# Reading the interface between a minibinder and a Mesorhizobium hydrolase

The binder covers a mostly helical patch, bordered by loops, on an alpha/beta fold hydrolase from an unclassified Mesorhizobium. Alanines, methionines and aromatic rings make up much of this surface, with charged side chains around its rim.

Target sequence: MKSSIEPIVGRYVNVTVGNTRQRIYFEEAGQGRPVVCLHTAGADTRQWRSVLNDQAFTRSYRVIAFDMPWHGKSLPPEGFETEEYLLSTETYMETVLAFCRAAGLEKPLLAGCSMGGRIALQLAALHPESFSGFIAIEASDFQPAWYDIDWFHRPDAHGGEMGAALVSANIAPQAPDAERWTTLWMFMQSGPGVFRGDLSFYTSDDSLVGRLGSIDTRRTPVHIMCGEYDMTCTPEDAQRTAAAIKGSTLAIMKDLGHFPMSENPTAFRAYFKEALERVTRVPARLMDA

Starting minibinder: SRLEYIQDSLARPVIMLYEFVGRDIITREDLEEYIEMFIKQYGLEPYKDELLEFAKKLLEEIV

Computed backbone of the complex, before any changes:
Amino acid sequence: MKSSIEPIVGRYVNVTVGNTRQRIYFEEAGQGRPVVCLHTAGADTRQWRSVLNDQAFTRSYRVIAFDMPWHGKSLPPEGFETEEYLLSTETYMETVLAFCRAAGLEKPLLAGCSMGGRIALQLAALHPESFSGFIAIEASDFQPAWYDIDWFHRPDAHGGEMGAALVSANIAPQAPDAERWTTLWMFMQSGPGVFRGDLSFYTSDDSLVGRLGSIDTRRTPVHIMCGEYDMTCTPEDAQRTAAAIKGSTLAIMKDLGHFPMSENPTAFRAYFKEALERVTRVPARLMDA
Amino acid sequence: SRLEYIQDSLARPVIMLYEFVGRDIITREDLEEYIEMFIKQYGLEPYKDELLEFAKKLLEEIV
């Protein structure tokens, strides 16, 4: 069998978020309309590699995924050894915007799963001018606290292995065994305290509930996608969230759970292709320019 | 059935967390707390007795 180099390119970009310097790892493949893809709590860009390696997407899109600080190859910021990681909505938004600026992206499409989907909706409400469209996957306007068990979040435990055990319940029964284990393997790579820090973002902040009505889908399209087997952000949660965003579109994805991009890329492909088509549209007036 | 799907969804984390019990990272009581949380978090109280019995049998089989 002959060796080959895959088309995915990995790079680092240095940004400032607030007063903190961050070194952010990202992967990209393809050419065309940029789409930035946000990973779930406790994970990293590996969740998006099936999309990065799929010419059905990279033929028409520049697919970009980055590791949030503390995740994957994006090390925690300087001084972290004395800090507890807790993600806030403000820090998350600022990080996404800083990444997009430093990477030279002008009005990219934004797709995100779980916490990445919720922040995509916050950005749709608060920074619609910075993006050309939004895809929120496995996300809702609010979650009550879950995993409210102290021992599960211990910094001295193997947080990634415990996180993988926890999330294994939310993979659809139709997920092929190899992709199921790949999904869990990705979670097992997470550092201690990272999953807990991410959960702080979306279990303690209900500000999005009051903002959904302000999203203007005529300027920036919003597409919402939810796996039918997702017990974390259920189809009912997705329906409630979409109903509050006038003009948004919704797909309930058959045979998919909470991690559709990695747990079953074959089943996800058609849904994500349709999502991209819906949010890529250009207003007729701008086409005449 | 829906109950069978829920039982399968519970079995995966129970088996994985039981490995941590064997490694003395968590206790058997910690695992039991997780099972209660799973039931509460996903609104599964109507199935509680069945899920607790299922988990008990599962743990007996993997010993």

All structures here are models, and every gain, loss or tie is a computational estimate, not a measurement. The binder has 63 residues and meets the target through two helices and their connecting loop. Residues numbered above 63 belong to the target. Each mutant is built on the running best and compared with it.

## R12→E/Y42→Q

What happens when the first helix reverses a charge and the second gives up a ring? The modelled interface deteriorates, and the starting design remains the running best.

R12 hydrogen-bonds to the target backbone at S168 and I171, despite lying near the like-charged R180. Glutamate forms a salt bridge with R180 but loses those bonds. Q42 bonds to the M231 backbone in place of tyrosine's bonds to Y147 and N170. The new partners apparently do not make up for the old.

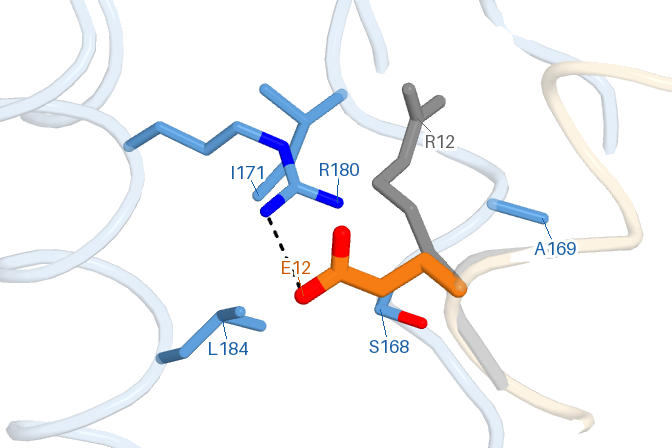
R12→E near target S168, I171 and R180, with the old side chain gray, the new one orange and target residues blue. Throughout, dashed lines are the polar contacts of just the one model drawn; a bond that most other predictions lack is treated as absent in the text.

## L17→F/F20→L

Does it matter which of these first-helix positions holds the ring? The exchange is expected to enhance affinity, and it becomes the running best.

L17 touches W151 and A165, whereas F17 also reaches M162 and L166. L20 stays against E161 but lets go of M162, which binder I26 now contacts. The ring probably fills more hydrophobic space from position 17, though the two substitutions share the result.

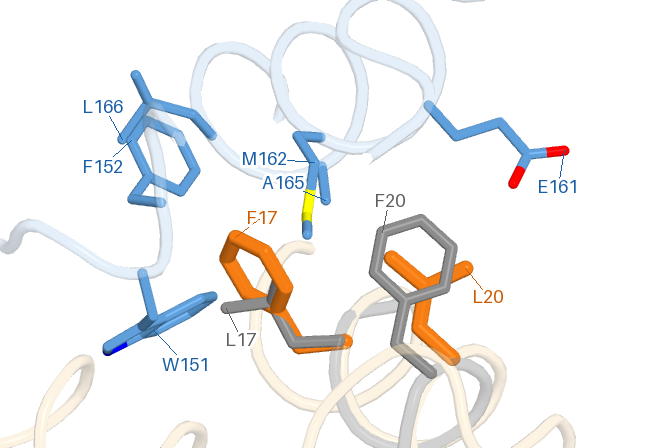
L17→F/F20→L beside target W151, E161, M162, A165 and L166.

## D30→V/Y42→V

How do two valines fare in the second helix? Predicted binding falls sharply, and the mutant is dropped.

V30 adds M162 to the existing W151 contact. V42, however, loses tyrosine's packing against W146 and M231 and its hydrogen bonds to Y147 and N170. The whole binder shifts, perhaps because valine is too short to hold that end in place.

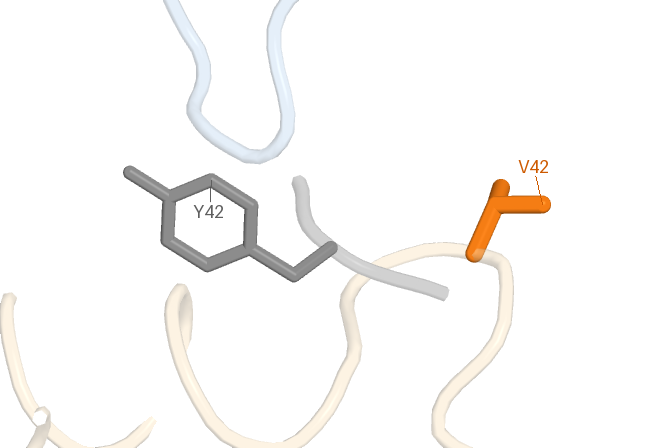
Y42→V with the old binder laid onto the new pose, where no target residue is close enough to draw.

## R23→Q/F38→M

Can glutamine stand in for arginine, and methionine for phenylalanine? This is a much poorer predicted binder, so the running best stands.

Neutral Q23 gives up the salt bridge with E161, and flexible M38 does not maintain the ring's contact with M231. Neither finds a lasting partner, and either loss could outweigh the packing gained by binder L20 and V21.

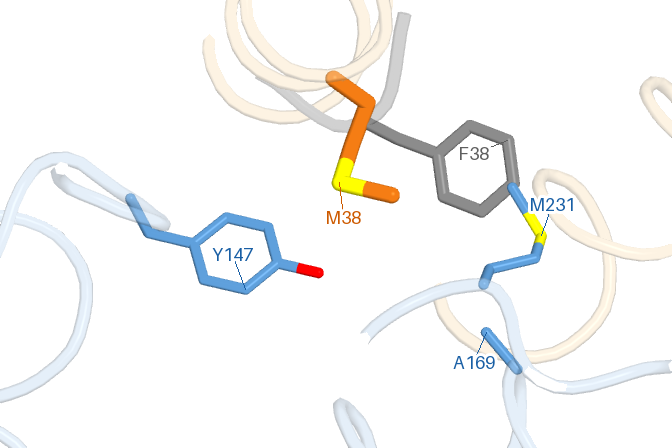
F38→M near target Y147, A169 and M231.

## M16→K/Y42→D

What do charges do at these two positions? They are expected to reduce affinity greatly and are not kept.

M16 lies against A164, A165 and L184, a nonpolar patch well suited to methionine. Lysine keeps A165 but leaves the others and forms a salt bridge with E161. D42 retains none of tyrosine's contacts. The added ion pair seems a poor trade for the lost packing.

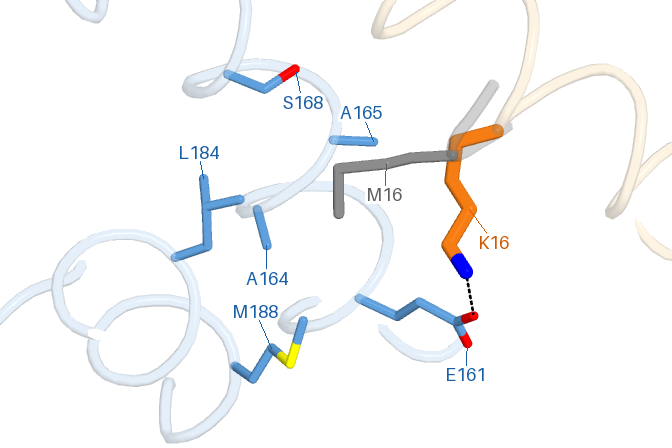
M16→K among target E161, A164, A165 and L184.

## P13→S/D24→G

What follows from serine in the first helix and glycine in the loop? The modelled interface improves, and both carry forward.

P13 rests against A169, while S13 makes a backbone hydrogen bond to S168. Unlike proline, serine has a backbone NH and may let the helix settle more regularly. Position 24 has no persistent contact in either form, so contacts cannot explain any part glycine plays.

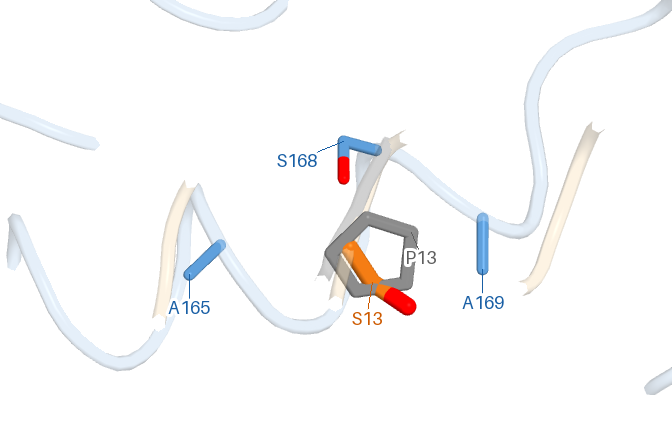
P13→S beside target A165, S168 and A169.

## F17→L/L20→F

With those changes in place, what if the ring returns to position 20? The swap is predicted to diminish binding and is set aside.

L17 loses M162 and L166, while F20 reaches only the E161 and M162 that leucine already touches in this model. The salt bridge from binder D30 to R154 also disappears. This supports the inference that the ring is more useful at 17.

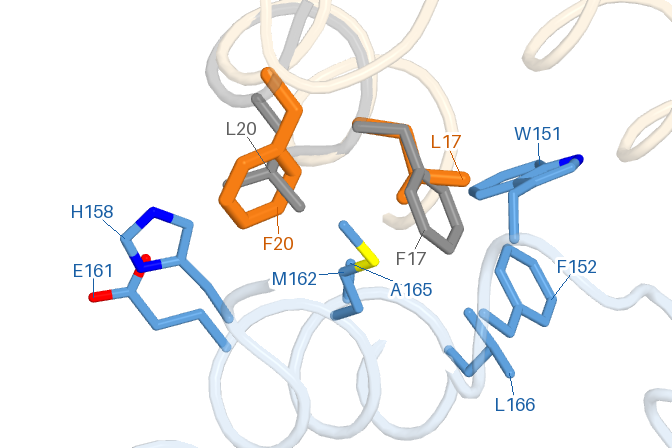
F17→L/L20→F near target W151, E161, M162, A165 and L166.

## F17→Y/I25→V/E36→V

How does a hydroxyl on that ring fare alongside two new valines? The mutant is a better predicted binder and takes over as the running best.

Y17 keeps W151, M162 and A165, loses L166, and hydrogen-bonds to the M162 backbone. V25 touches H158 as isoleucine does, and position 36 stays off the interface. Binder Y5 also gains packing against P173 and a bond to the Y229 backbone, while S13 loses its bond to S168. Tyrosine's hydroxyl is a plausible contributor, but its effect is not isolated.

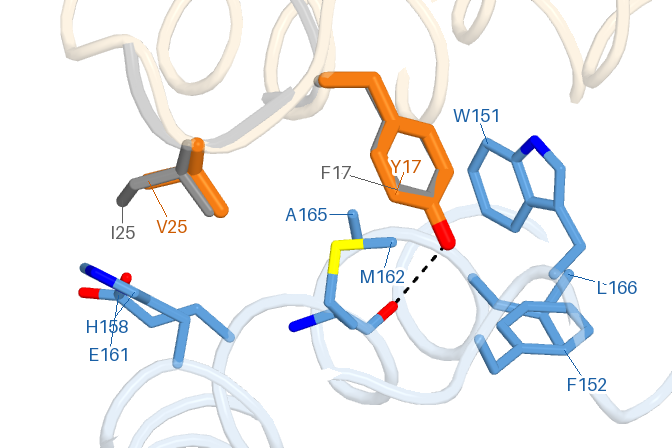
F17→Y/I25→V with target W151, H158, M162 and A165.

## V25→I/M37→Q

What if isoleucine returns to the loop while the second helix takes a glutamine? Expected affinity declines, and the running best is unchanged.

I25 keeps H158 and adds a backbone bond to R154. M37 nestles among Y147, W151 and F152, but Q37 touches only Y147. A polar amide probably suits this aromatic cluster less well than methionine does.

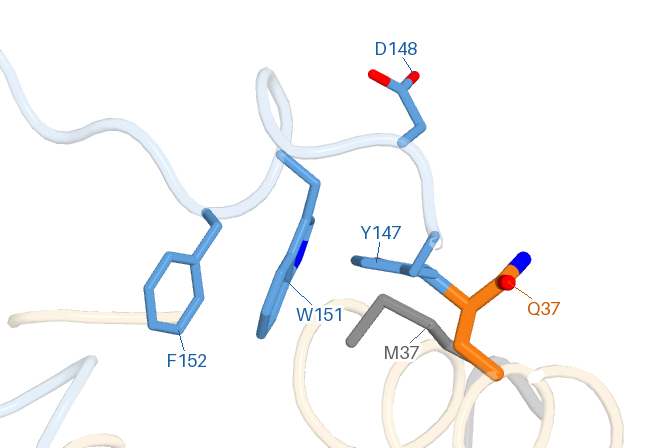
M37→Q beside target Y147, W151 and F152.

## Y5→F/Y34→N

What comes of replacing a tyrosine in each helix? The modelled interface deteriorates markedly, and the pair is discarded.

F5 preserves the packing against P173, Y229 and M231 but has no hydroxyl to bond with the Y229 backbone. The smaller N34 keeps W151 and loses L166. A missing hydrogen bond, thinner packing or both may be responsible.

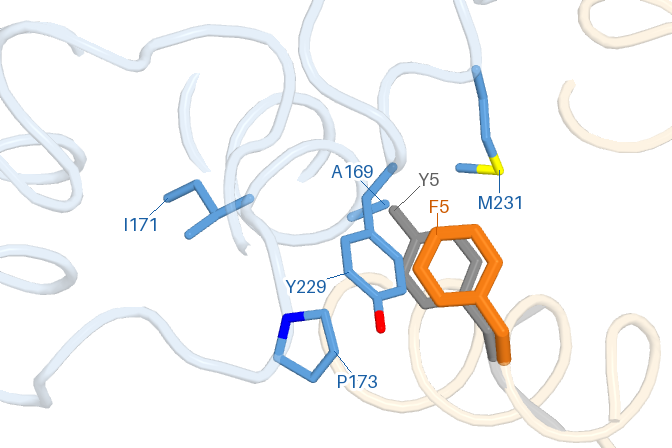
Y5→F near target P173, Y229 and M231.

## Y17→L/Y42→K

Can leucine and lysine do the work of two other tyrosines? They are predicted to diminish binding severely, so the tyrosines stay.

L17 still touches W151, M162 and A165 but cannot make the bond to the M162 backbone. K42 loses W146, M231 and the bond to N170. Each tyrosine combines a broad nonpolar face with a polar tip, which neither replacement reproduces here.

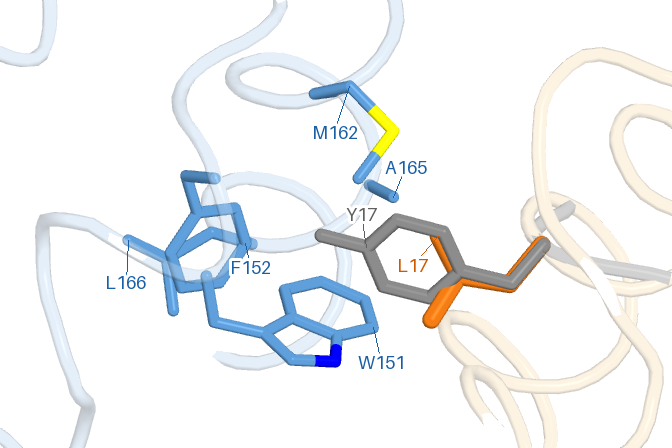
Y17→L among target W151, M162 and A165.

## R12→E/S13→V

How does glutamate at 12 behave with valine next door? The result is a far poorer predicted binder and goes no further.

E12 again pairs with R180 at the expense of the hydrogen bonds to S168 and I171. V13 presses against A165, which serine only grazes, while binder L20, V25 and I26 lose contacts. Both E12 mutants fall short, suggesting that arginine's bonds are worth more than the salt bridge.

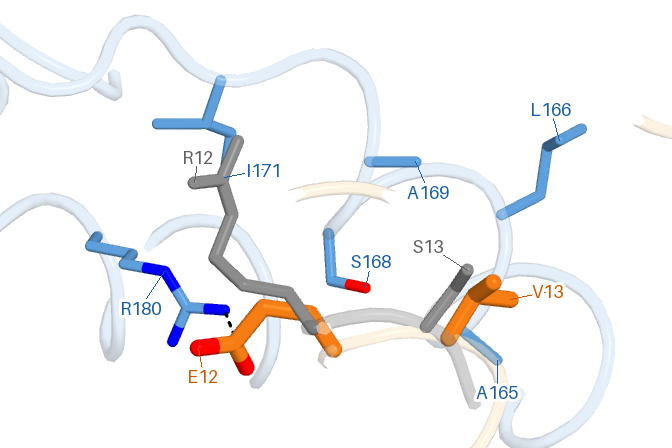
R12→E/S13→V near target A165, S168, I171 and R180.

## Y5→I/S13→A

What do two nonpolar replacements do in the first helix? They are expected to reduce affinity substantially, and neither is adopted.

I5 retains contact with Y229 but loses P173, M231 and the hydrogen bond. A13, like serine, only skims the surface. Binder R12 also loses its bonds to the S168 and I171 backbone, so this stretch of helix may be less securely seated.

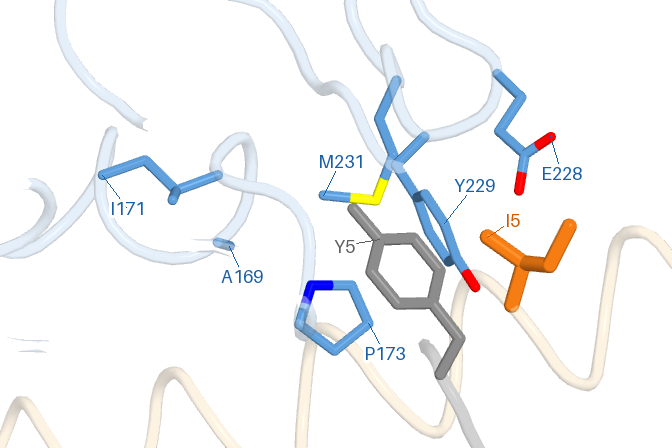
Y5→I beside target P173, Y229 and M231.

## Y17→L/M37→Q/Y42→K

What happens when these previously seen substitutions are combined? Predicted binding drops steeply, leaving the running best in place.

L17 now touches only A165, and Q37 leaves the aromatic cluster for I149. K42 abandons tyrosine's partners for a salt bridge with D237, which also puts it near the like-charged R240. That pairing apparently cannot offset the lost packing and hydrogen bonds.

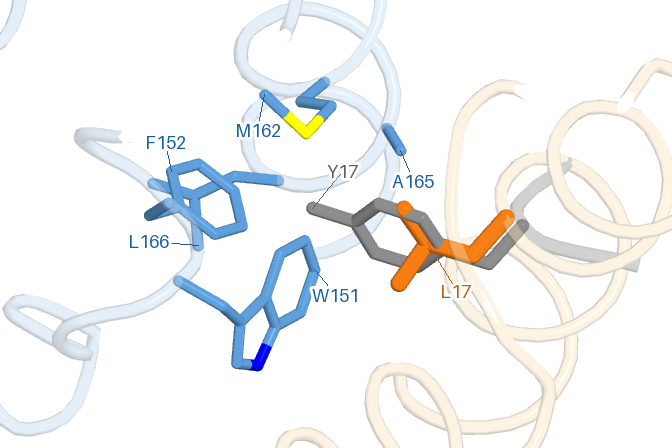
Y17→L near target W151, M162 and A165.

## Y5→K/Y17→F/R23→A

How do three changes along the first helix add up? The modelled interface deteriorates greatly, and the mutant is passed over.

K5 keeps only its contact with Y229, and A23 loses the salt bridge to E161. F17 gives up the bond to M162 but adds F152 and L166. Since phenylalanine at 17 belongs to earlier running bests, positions 5 and 23 are the likelier sources of so large a decline.

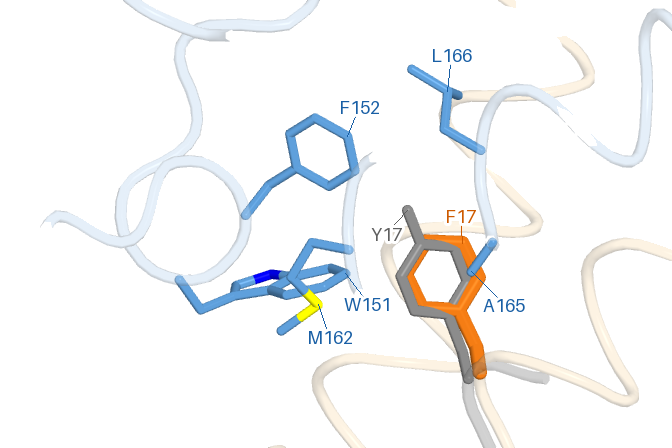
Y17→F among target W151, F152, M162, A165 and L166.

## L20→Y/V25→I

What does tyrosine at 20 bring, together with isoleucine in the loop? Predicted affinity is essentially unchanged, and the running best is retained.

L20 touches only E161, whereas Y20 bonds to its backbone and also reaches M162 and A165. I25 keeps H158. Elsewhere, binder R12 loses a bond to S168 and M16 loses A164, so gains and losses may cancel.

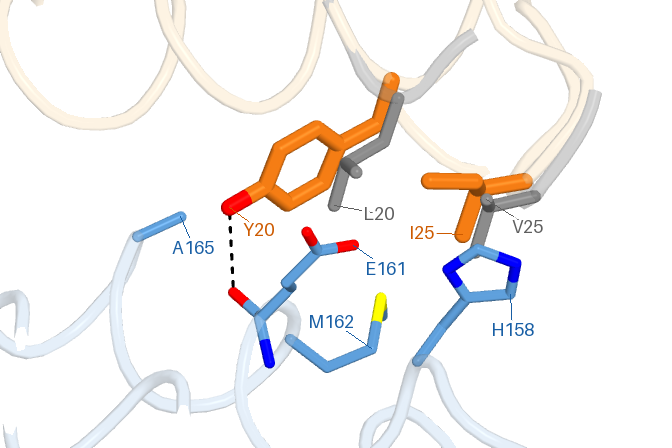
L20→Y/V25→I beside target H158, E161, M162 and A165.

## What this target wants from a binder

The overall best design carries P13→S/L17→Y/F20→L/D24→G/I25→V/E36→V. It is a far better predicted binder than the starting design, and its interface is modelled with confidence.

Final sequence: SRLEYIQDSLARSVIMYYELVGRGVITREDLEEYIVMFIKQYGLEPYKDELLEFAKKLLEEIV

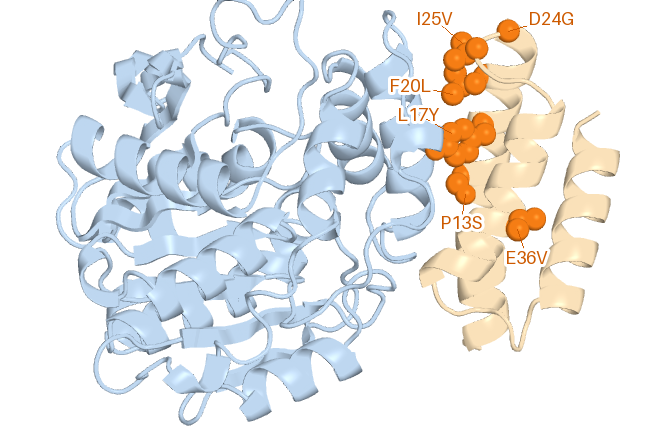
The final complex, with the target pale blue, the binder pale orange and side chains that differ from the start as orange spheres.

Because every mutant combines substitutions, preferences at single positions are inferences. The predictions favor tyrosines that both pack and hydrogen-bond: Y5 at Y229, Y17 at M162, and Y42 between W146 and M231 with its bond to N170. Phenylalanine also serves at 17.

They favor nonpolar bulk elsewhere, with M16 against A164, A165 and L184, Y34 against W151 and L166, M37 in the aromatic cluster, and F38 against M231. Arginine suits position 12, where it bonds to the target backbone, and position 23, opposite E161. Serine at 13 and glycine at 24 are favored as a pair, while leucine or tyrosine at 20 and valine or isoleucine at 25 appear tolerable.

The predictions argue against removing the rings at 5, 17 and 42, placing polar side chains at 16 and 37, and trading established packing or hydrogen bonds for a new salt bridge.